A lysine on one helix of the target, a carrier domain-containing protein from Photorhabdus, stood out beside a neighbouring helix lined with aspartate and glutamate. The starting antibody Fv spanned both features, with its heavy-chain CDR-H3 and light-chain CDR-L2 gathered around the lysine and several arginines facing the acidic surface. Every structure and every judgement of binding described here came from computational prediction, and none was measured.

The target sequence was: MKDNGYKSYKYNLGIKGQYMELEQKVLSIVNKIARKNVELGDELLKKNLIDSITTVDLILELQEEFDCYIPATDAESILETPKSIINYLNNLK

The starting antibody sequences were: VH: QVQLVQSGAEVKKPGSSVKVSCKASGGTFFSSNIHWVRQAPGQGLEWIGRINHNNGETNYNQKFKGRATITADKSTSTAYMELSSLRSEDTAVYYCARRYLSEDFTTLYWGQGTLVTVSS VL: QIQLTQSPSSLSASVGDRVTITCSASSSILRAYWYQQKPGKAPKAWIYYTSNLESGVPSRFSGSGSGTDYTLTISSLQPEDFATYYCQQVLEYPRTFGGGTKVEIK

This is the structural model for those sequences.
Amino acid sequence: MKDNGYKSYKYNLGIKGQYMELEQKVLSIVNKIARKNVELGDELLKKNLIDSITTVDLILELQEEFDCYIPATDAESILETPKSIINYLNNLK
Amino acid sequence: QVQLVQSGAEVKKPGSSVKVSCKASGGTFFSSNIHWVRQAPGQGLEWIGRINHNNGETNYNQKFKGRATITADKSTSTAYMELSSLRSEDTAVYYCARRYLSEDFTTLYWGQGTLVTVSS
Amino acid sequence: QIQLTQSPSSLSASVGDRVTITCSASSSILRAYWYQQKPGKAPKAWIYYTSNLESGVPSRFSGSGSGTDYTLTISSLQPEDFATYYCQQVLEYPRTFGGGTKVEIK
Repeated sequence: MKDNGYKSYKYNLGIKGQYMELEQKVLSIVNKIARKNVELGDELLKKNLIDSITTVDLILELQEEFDCYIPATDAESILETPKSIINYLNNLK
Repeated sequence: QVQLVQSGAEVKKPGSSVKVSCKASGGTFFSSNIHWVRQAPGQGLEWIGRINHNNGETNYNQKFKGRATITADKSTSTAYMELSSLRSEDTAVYYCARRYLSEDFTTLYWGQGTLVTVSS
Repeated sequence: QIQLTQSPSSLSASVGDRVTITCSASSSILRAYWYQQKPGKAPKAWIYYTSNLESGVPSRFSGSGSGTDYTLTISSLQPEDFATYYCQQVLEYPRTFGGGTKVEIK
């Protein structure tokens, strides 16, 4: 029972690495915060993969990696899933 | 093998400049942010600045008053730190540091360090 | 800029001792990060987000704290733990480090 700990990024190996860099970075950050591998559609707060304390860590990590701003008032919707995080970051460009 | 490899040790005269390189190898999952930190002999760690190599944004420690310039070449996975108007108190080991973003973990990797000695 | 003050600056301890190192920030930093450095080597990431151990860090290490006051604790010091430990804040730029705590064998 264990050990799903190592691979959404290997699961995505057939995808061109340059175009998947954003997804891989977001998943890597979320996996470290949640301390387990998550899927792009996982509802992070609803499934208790993060909580109010680790949400702060996630915001700080995303802001540092992407030089972006995540308003506290919008954080719940932005951080709903890894996919919603990716969509937010893409829309800033 | 994932690593950050820095250029070799340098001996410089006061008033000159030094440019230290830091090349990431072993993967494409390093953070876009490259940080530079120095450590004078017997002293603690001092943050110099950072660059985001995707958008060019930088921040610098004001102590260096525009003497430090951090640049990056994304195509070669290499960052550079140039320090001008060198003084003897700039003698230190200069480190680059960059997070590796694997699926399972994110951790800060440090280069091996580059000794810069400033002497007349 | 946020200044971090580590205490003590050095300590001598015996194998098996409990060691506590403190890091005090001039304003709230939300999280502390800790690095271990041995002579002649680059620092290693040790503790992130105040209390999470990096991979490979022995469970005798722990971190705690909040606001301005943070600690790194070694529950039973081992010979390989003799090193200098640094705390860091990453809340704002410039990033700042504590002055370090050197842990030496008695």

Residues were numbered sequentially along each chain, without an antibody numbering scheme. Each design was made from, and compared with, the best one found up to that point, called the parent sequence.

The first design combined heavy-chain Asn55→Lys and Leu101→His with light-chain Arg31→Tyr, and the modelled interface deteriorated. In the parent sequence, light-chain Arg31 of CDR-L1 formed a salt bridge with target Asp57 and a hydrogen bond to the backbone of target Ile53. Heavy-chain Leu101 of CDR-H3 lay against target Lys25, while heavy-chain Asn55 of CDR-H2 only grazed target Asp67. The variant could not be placed reliably. Loss of the arginine's charge was a plausible cause, although the swaps could not be separated.

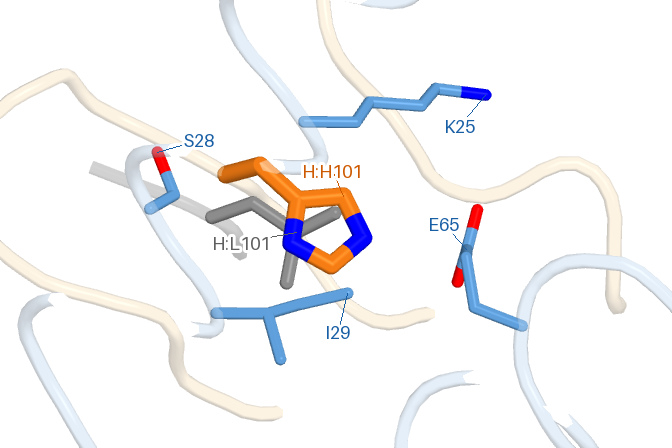
Heavy-chain Leu101→His is shown near target Lys25, Ser28, Ile29 and Glu65, with the old side chain gray, the new one orange and target residues blue. These views use one predicted model apiece and draw its polar contacts as dashes; the description keeps to bonds found in a majority of the models.

Heavy-chain Phe29→Ser and Thr106→Val, together with light-chain Val90→Ile, were predicted to be harmless but brought no gain and were not kept. Heavy-chain position 29, in CDR-H1, lost its contact with target Gln24. In CDR-H3, valine still rested on target Lys32, without the earlier backbone hydrogen bond, and light-chain position 90 in CDR-L3 made no lasting contact in either form. New nonpolar contacts with target Ile29, Val56 and Leu60 may have offset the losses.

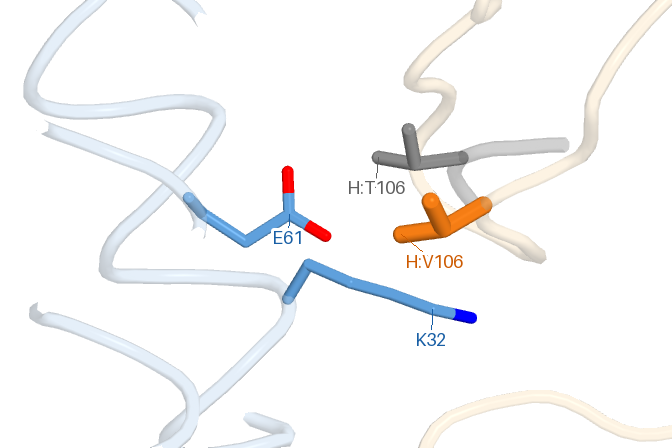
Heavy-chain Thr106→Val is shown with target Lys32 and Glu61.

For heavy-chain Ser102→Asn with light-chain Tyr49→Asn and Glu54→Arg, the predicted effect was strongly negative. The CDR-H3 serine had made a backbone hydrogen bond to target Ser28. In CDR-L2, the tyrosine had lain across target Ile33, Asp57 and Glu61, and the glutamate had paired with target Lys32. No dependable arrangement emerged, so lost aromatic packing and repulsion between the new arginine and that lysine remained only possible explanations.

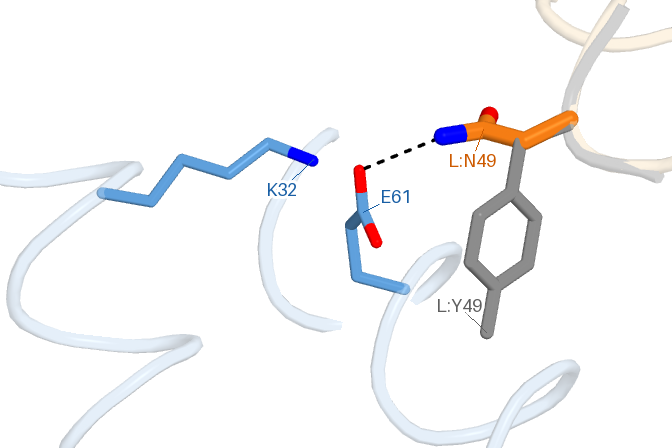
Light-chain Tyr49→Asn is shown with target Lys32 and Glu61, the old binder overlaid on the new pose.

A design carrying heavy-chain Asn33→Pro in CDR-H1 was expected to be a weaker binder. The asparagine had hydrogen-bonded to the backbone of target Glu64, and the variant's position on the target was uncertain. Proline cannot donate a hydrogen bond and restricts backbone geometry, either of which could have unsettled the loop.

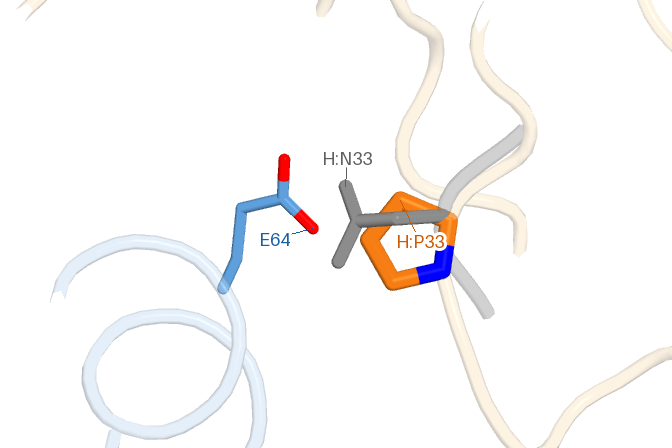
Heavy-chain Asn33→Pro appears beside target Glu64.

With heavy-chain Arg99→Asn in CDR-H3, the modelled interface deteriorated sharply. The arginine had formed a salt bridge with target Glu61 while sitting close to the like charge of target Lys32. A short, neutral amide would remove both the attraction and the repulsion. Since no convincing complex remained, the attraction probably mattered more.

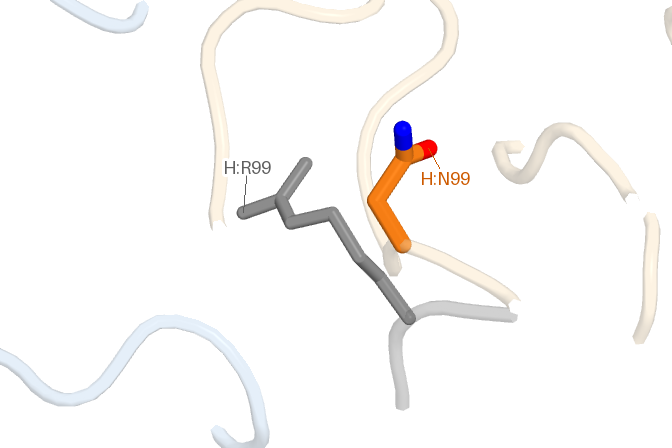
Heavy-chain Arg99→Asn is shown with no target residue near enough to be drawn.

Light-chain Tyr49→Asn, made alone, was predicted to be harmful. The tyrosine had packed against target Ile33, Asp57 and Glu61 and hydrogen-bonded to that glutamate. Asparagine was presumably too small to span this surface, and the antibody lost its well-defined placement. The decline was smaller than in the earlier combination containing this swap, suggesting that one or both companion swaps had added to the damage.

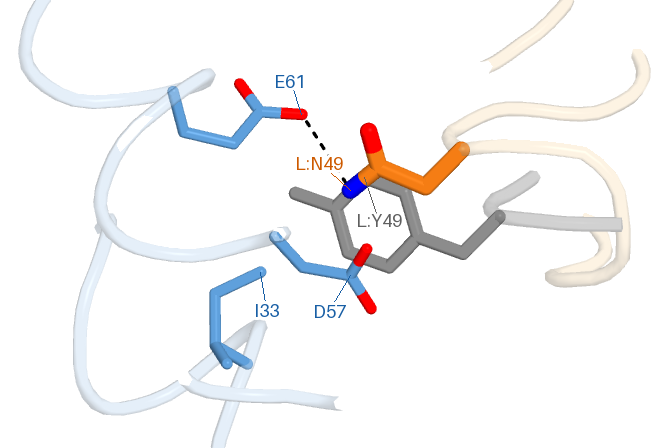
Light-chain Tyr49→Asn is drawn among target Ile33, Asp57 and Glu61.

The predicted effect of heavy-chain Asn52→Tyr in CDR-H2 was negative. The compact amide had fitted against target Asp67, hydrogen-bonding both to it and to the backbone of target Glu65. A bulky ring was unlikely to reproduce that close polar fit, though the variant's structure was too uncertain to confirm this.

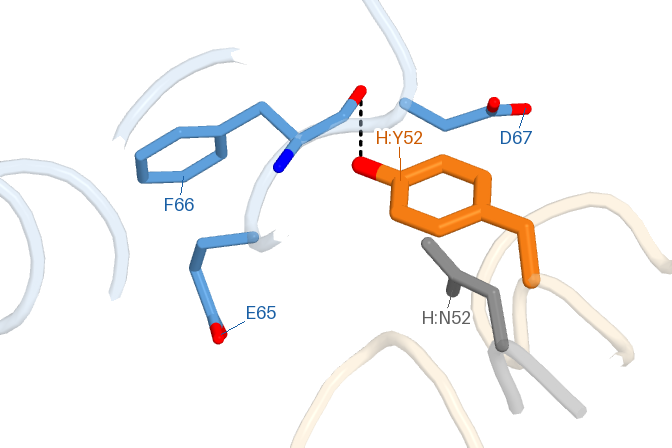
Heavy-chain Asn52→Tyr is shown with target Glu65, Phe66 and Asp67.

Light-chain Glu54→Gln left the modelled interface about as favourable as before, and the parent sequence was retained. The salt bridge to target Lys32 disappeared, as did the packing of light-chain Tyr48 on that lysine and the backbone hydrogen bond from heavy-chain Ser102 to target Ser28. The ion pair apparently contributed little, as often happens when water competes for the charges.

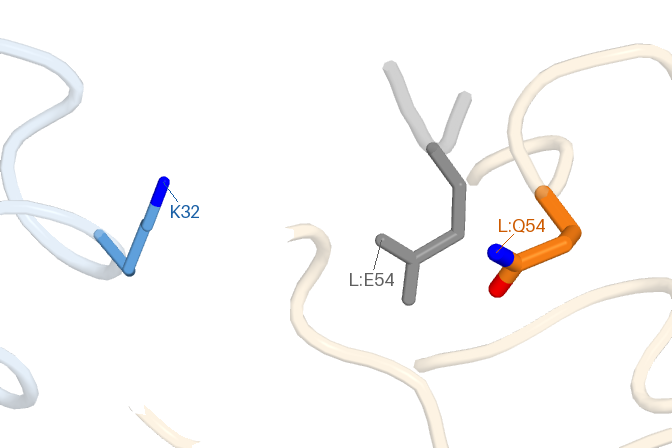
Light-chain Glu54→Gln appears beside target Lys32.

Heavy-chain Thr107→Ser in CDR-H3 was predicted to be helpful and entered the parent sequence. Threonine had only brushed target Lys32, and serine made no persistent contact. The antibody shifted, gaining a hydrogen bond from heavy-chain Asn55 to target Asp67 while losing the bond from heavy-chain Ser102 to target Ser28 and the packing of light-chain Tyr48 on target Lys32. Removing a methyl group may have let the loop settle differently, but the local contacts did not explain the gain.

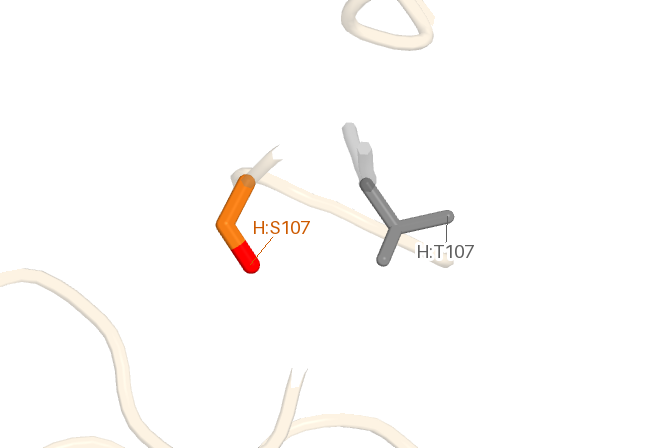
Heavy-chain Thr107→Ser is shown with no target residue within drawing distance.

The heavy-chain swaps Arg99→His, Ser102→Gln and Thr106→Tyr, all in CDR-H3, were together expected to give a much weaker binder. In the updated parent sequence, the arginine bridged target Glu61 and Glu64, the threonine packed against target Lys32, and the serine lightly touched that lysine. The variant had no trustworthy placement. Histidine is shorter than arginine and mostly neutral, so lost salt bridges were a reasonable suspect, as was crowding by the larger side chains at the other positions.

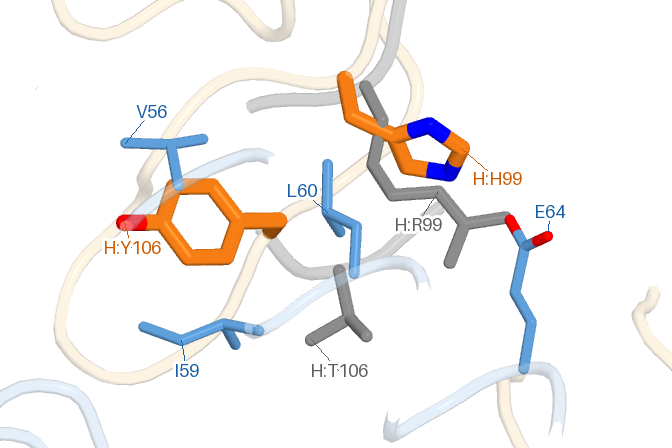
Heavy-chain Thr106→Tyr and Arg99→His are shown with target Val56, Ile59, Leu60 and Glu64, the old binder overlaid on the new pose.

After heavy-chain Glu57→Ile in CDR-H2, the modelled interface improved, and the swap was carried forward. Both side chains packed against target Asp67, but isoleucine did so without bringing a negative charge, which probably relieved repulsion. Elsewhere, light-chain framework residue Tyr48 gained a hydrogen bond to target Arg35, and heavy-chain Thr106 ceased to pack on target Lys32.

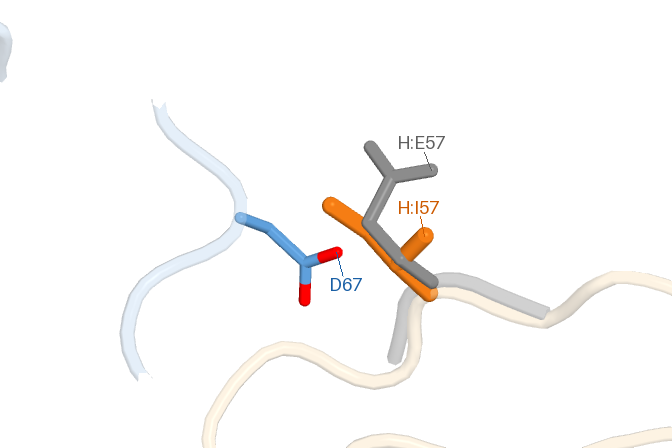
Heavy-chain Glu57→Ile is drawn next to target Asp67.

Combining heavy-chain Ser31→Thr, Ile57→Ala and Arg99→Lys had a positive predicted effect, and this design became the parent sequence. Lysine kept the salt bridges to target Glu61 and Glu64 and added packing against the former. The threonine, in CDR-H1, only skimmed target Glu65, to which serine had hydrogen-bonded, and alanine scarcely reached target Asp67. Contacts along CDR-H3 also changed: heavy-chain Glu103 met target Tyr6, and heavy-chain Thr106 engaged target Lys32 as the backbones of heavy-chain Tyr100 and Phe105 released it. This design alone could not assign the gain to any one swap.

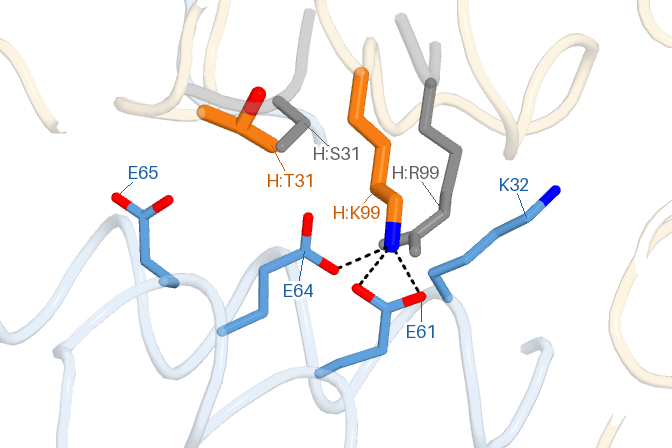
Heavy-chain Arg99→Lys and Ser31→Thr are shown with target Lys32, Glu61, Glu64 and Glu65.

The reversal heavy-chain Thr31→Ser was predicted to be harmful. Serine recovered its hydrogen bond to target Glu65, but the antibody moved. Although packing was gained on target Gln24, Lys25 and Asp67, it was lost between heavy-chain Lys99 and target Glu61, heavy-chain Glu103 and target Tyr6, and light-chain Arg31 and target Val56. Threonine therefore contributed in this background, perhaps by favouring an overall placement worth more than the local hydrogen bond.

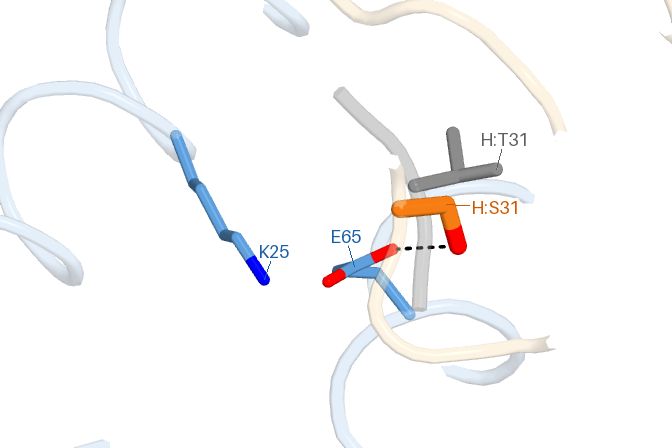
Heavy-chain Thr31→Ser appears with target Lys25 and Glu65.

Heavy-chain Leu101→Lys was expected to yield a weaker binder. Leucine had by now settled against target Ile29, whereas lysine made only glancing contact with target Gln24, Ser28 and Lys32. Neighbouring CDR-H3 residues lost their packing on target Glu61 and Tyr6 and a hydrogen bond to target Lys32. Despite the acidic helix nearby, a positive charge seemed poorly suited to this nonpolar spot flanked by target lysines.

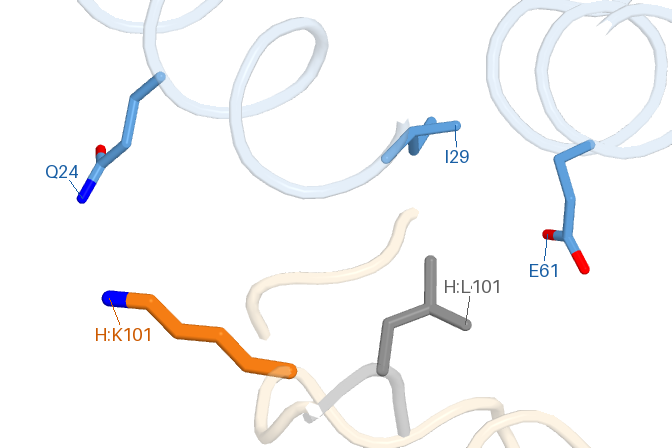
Heavy-chain Leu101→Lys is shown with target Gln24, Ile29 and Glu61.

The modelled interface deteriorated greatly with heavy-chain Thr31→Val. Threonine's marginal contact with target Glu65 could not account for so large a change, and the variant could not be positioned with confidence. Because valine has nearly the same shape but a methyl in place of the hydroxyl, the polar group appeared important, possibly for the conformation or solvation of the loop.

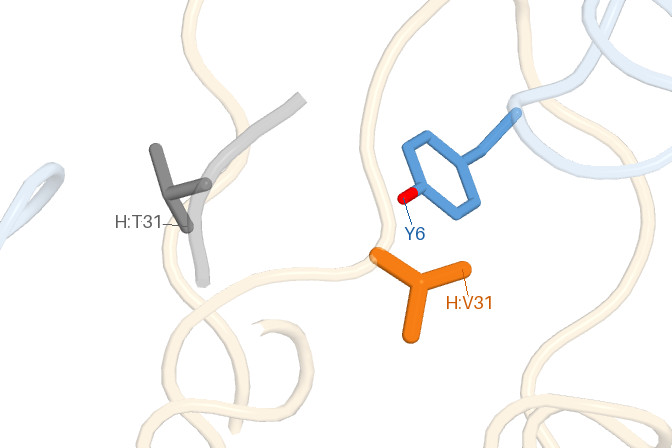
Heavy-chain Thr31→Val is shown with target Tyr6, the old binder overlaid on the new pose.

Heavy-chain Thr28→Tyr in CDR-H1 was expected to give a stronger binder and was adopted into the parent sequence. Threonine had just reached target Lys10, whereas tyrosine packed against target Tyr9, plausibly extending the interface through contact between aromatic side chains. Heavy-chain Leu101 also gained packing on target Glu61, and heavy-chain Phe105 recovered its backbone hydrogen bond to target Lys32.

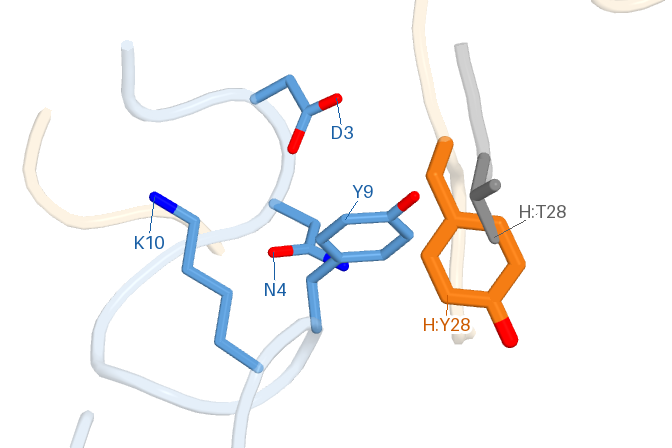
Heavy-chain Thr28→Tyr is drawn with target Asp3, Asn4, Tyr9 and Lys10.

For heavy-chain Thr31→Arg, the predicted effect was severely negative. The arginine made a backbone hydrogen bond to target Lys25, but the antibody shifted, and neighbouring heavy-chain Phe30 lost its own backbone bond to that lysine along with its packing on target Ser28 and Ile29. A long, charged side chain probably could not be accommodated without displacing the phenylalanine.

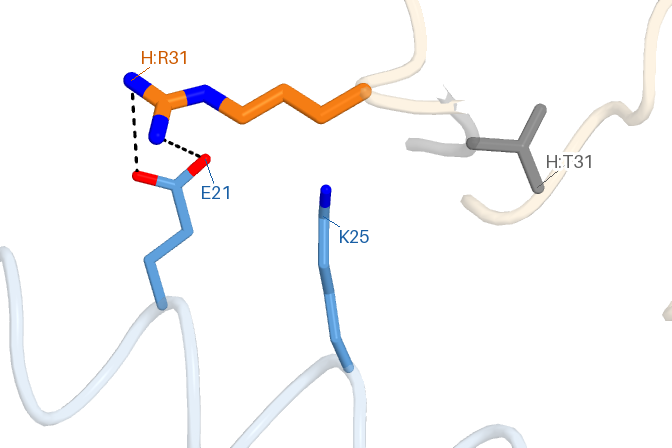
Heavy-chain Thr31→Arg appears with target Glu21 and Lys25.

The best design overall was the one that introduced heavy-chain Thr28→Tyr. Relative to the start it also carried heavy-chain Ser31→Thr, Glu57→Ala, Arg99→Lys and Thr107→Ser, with the light chain unchanged. Its interface was modelled with confidence, and it was expected to be a much stronger binder than the starting antibody.

Its sequences were: VH: QVQLVQSGAEVKKPGSSVKVSCKASGGYFFTSNIHWVRQAPGQGLEWIGRINHNNGATNYNQKFKGRATITADKSTSTAYMELSSLRSEDTAVYYCARKYLSEDFTSLYWGQGTLVTVSS VL: QIQLTQSPSSLSASVGDRVTITCSASSSILRAYWYQQKPGKAPKAWIYYTSNLESGVPSRFSGSGSGTDYTLTISSLQPEDFATYYCQQVLEYPRTFGGGTKVEIK

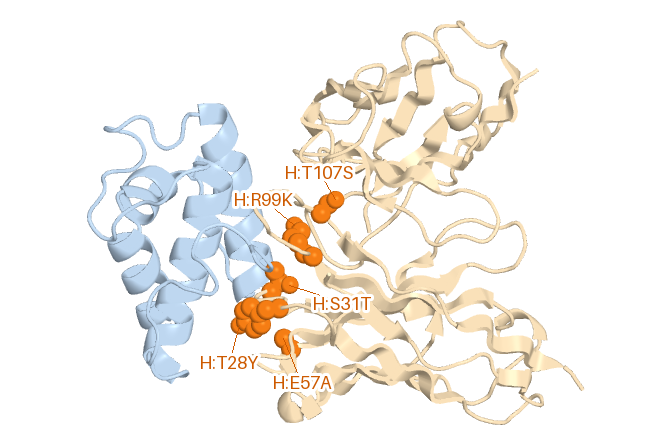
The whole final complex is shown with the target pale blue, the binder pale orange and the side chains that differ from the start as orange spheres.

Taken together, the predictions favoured a binder that met the target's acidic surface with long, positive side chains: heavy-chain Lys99 at target Glu61 and Glu64, light-chain Arg31 at target Asp57, light-chain Arg95 at target Glu64, and heavy-chain Arg50 at target Asp67. Of these positions, only heavy-chain 99 was varied alone. Aromatic side chains were preferred at light-chain position 49, across target Ile33 and the acidic helix, and at heavy-chain position 28, against target Tyr9. Heavy-chain Phe30 and Leu101 supplied further packing, heavy-chain Asn33 and Asn52 offered compact amides to the target backbone, and CDR-H3 held target Lys32 through hydrogen bonds and packing, while a salt bridge to that lysine appeared dispensable.

Elsewhere in the heavy chain, the predictions favoured threonine over serine, valine or arginine at position 31, an uncharged residue at 57, and serine at 107. They argued against shrinking light-chain Tyr49 to asparagine and, in the heavy chain, against proline at 33, a bulky ring at 52, a short neutral residue at 99 and a positive charge at 101.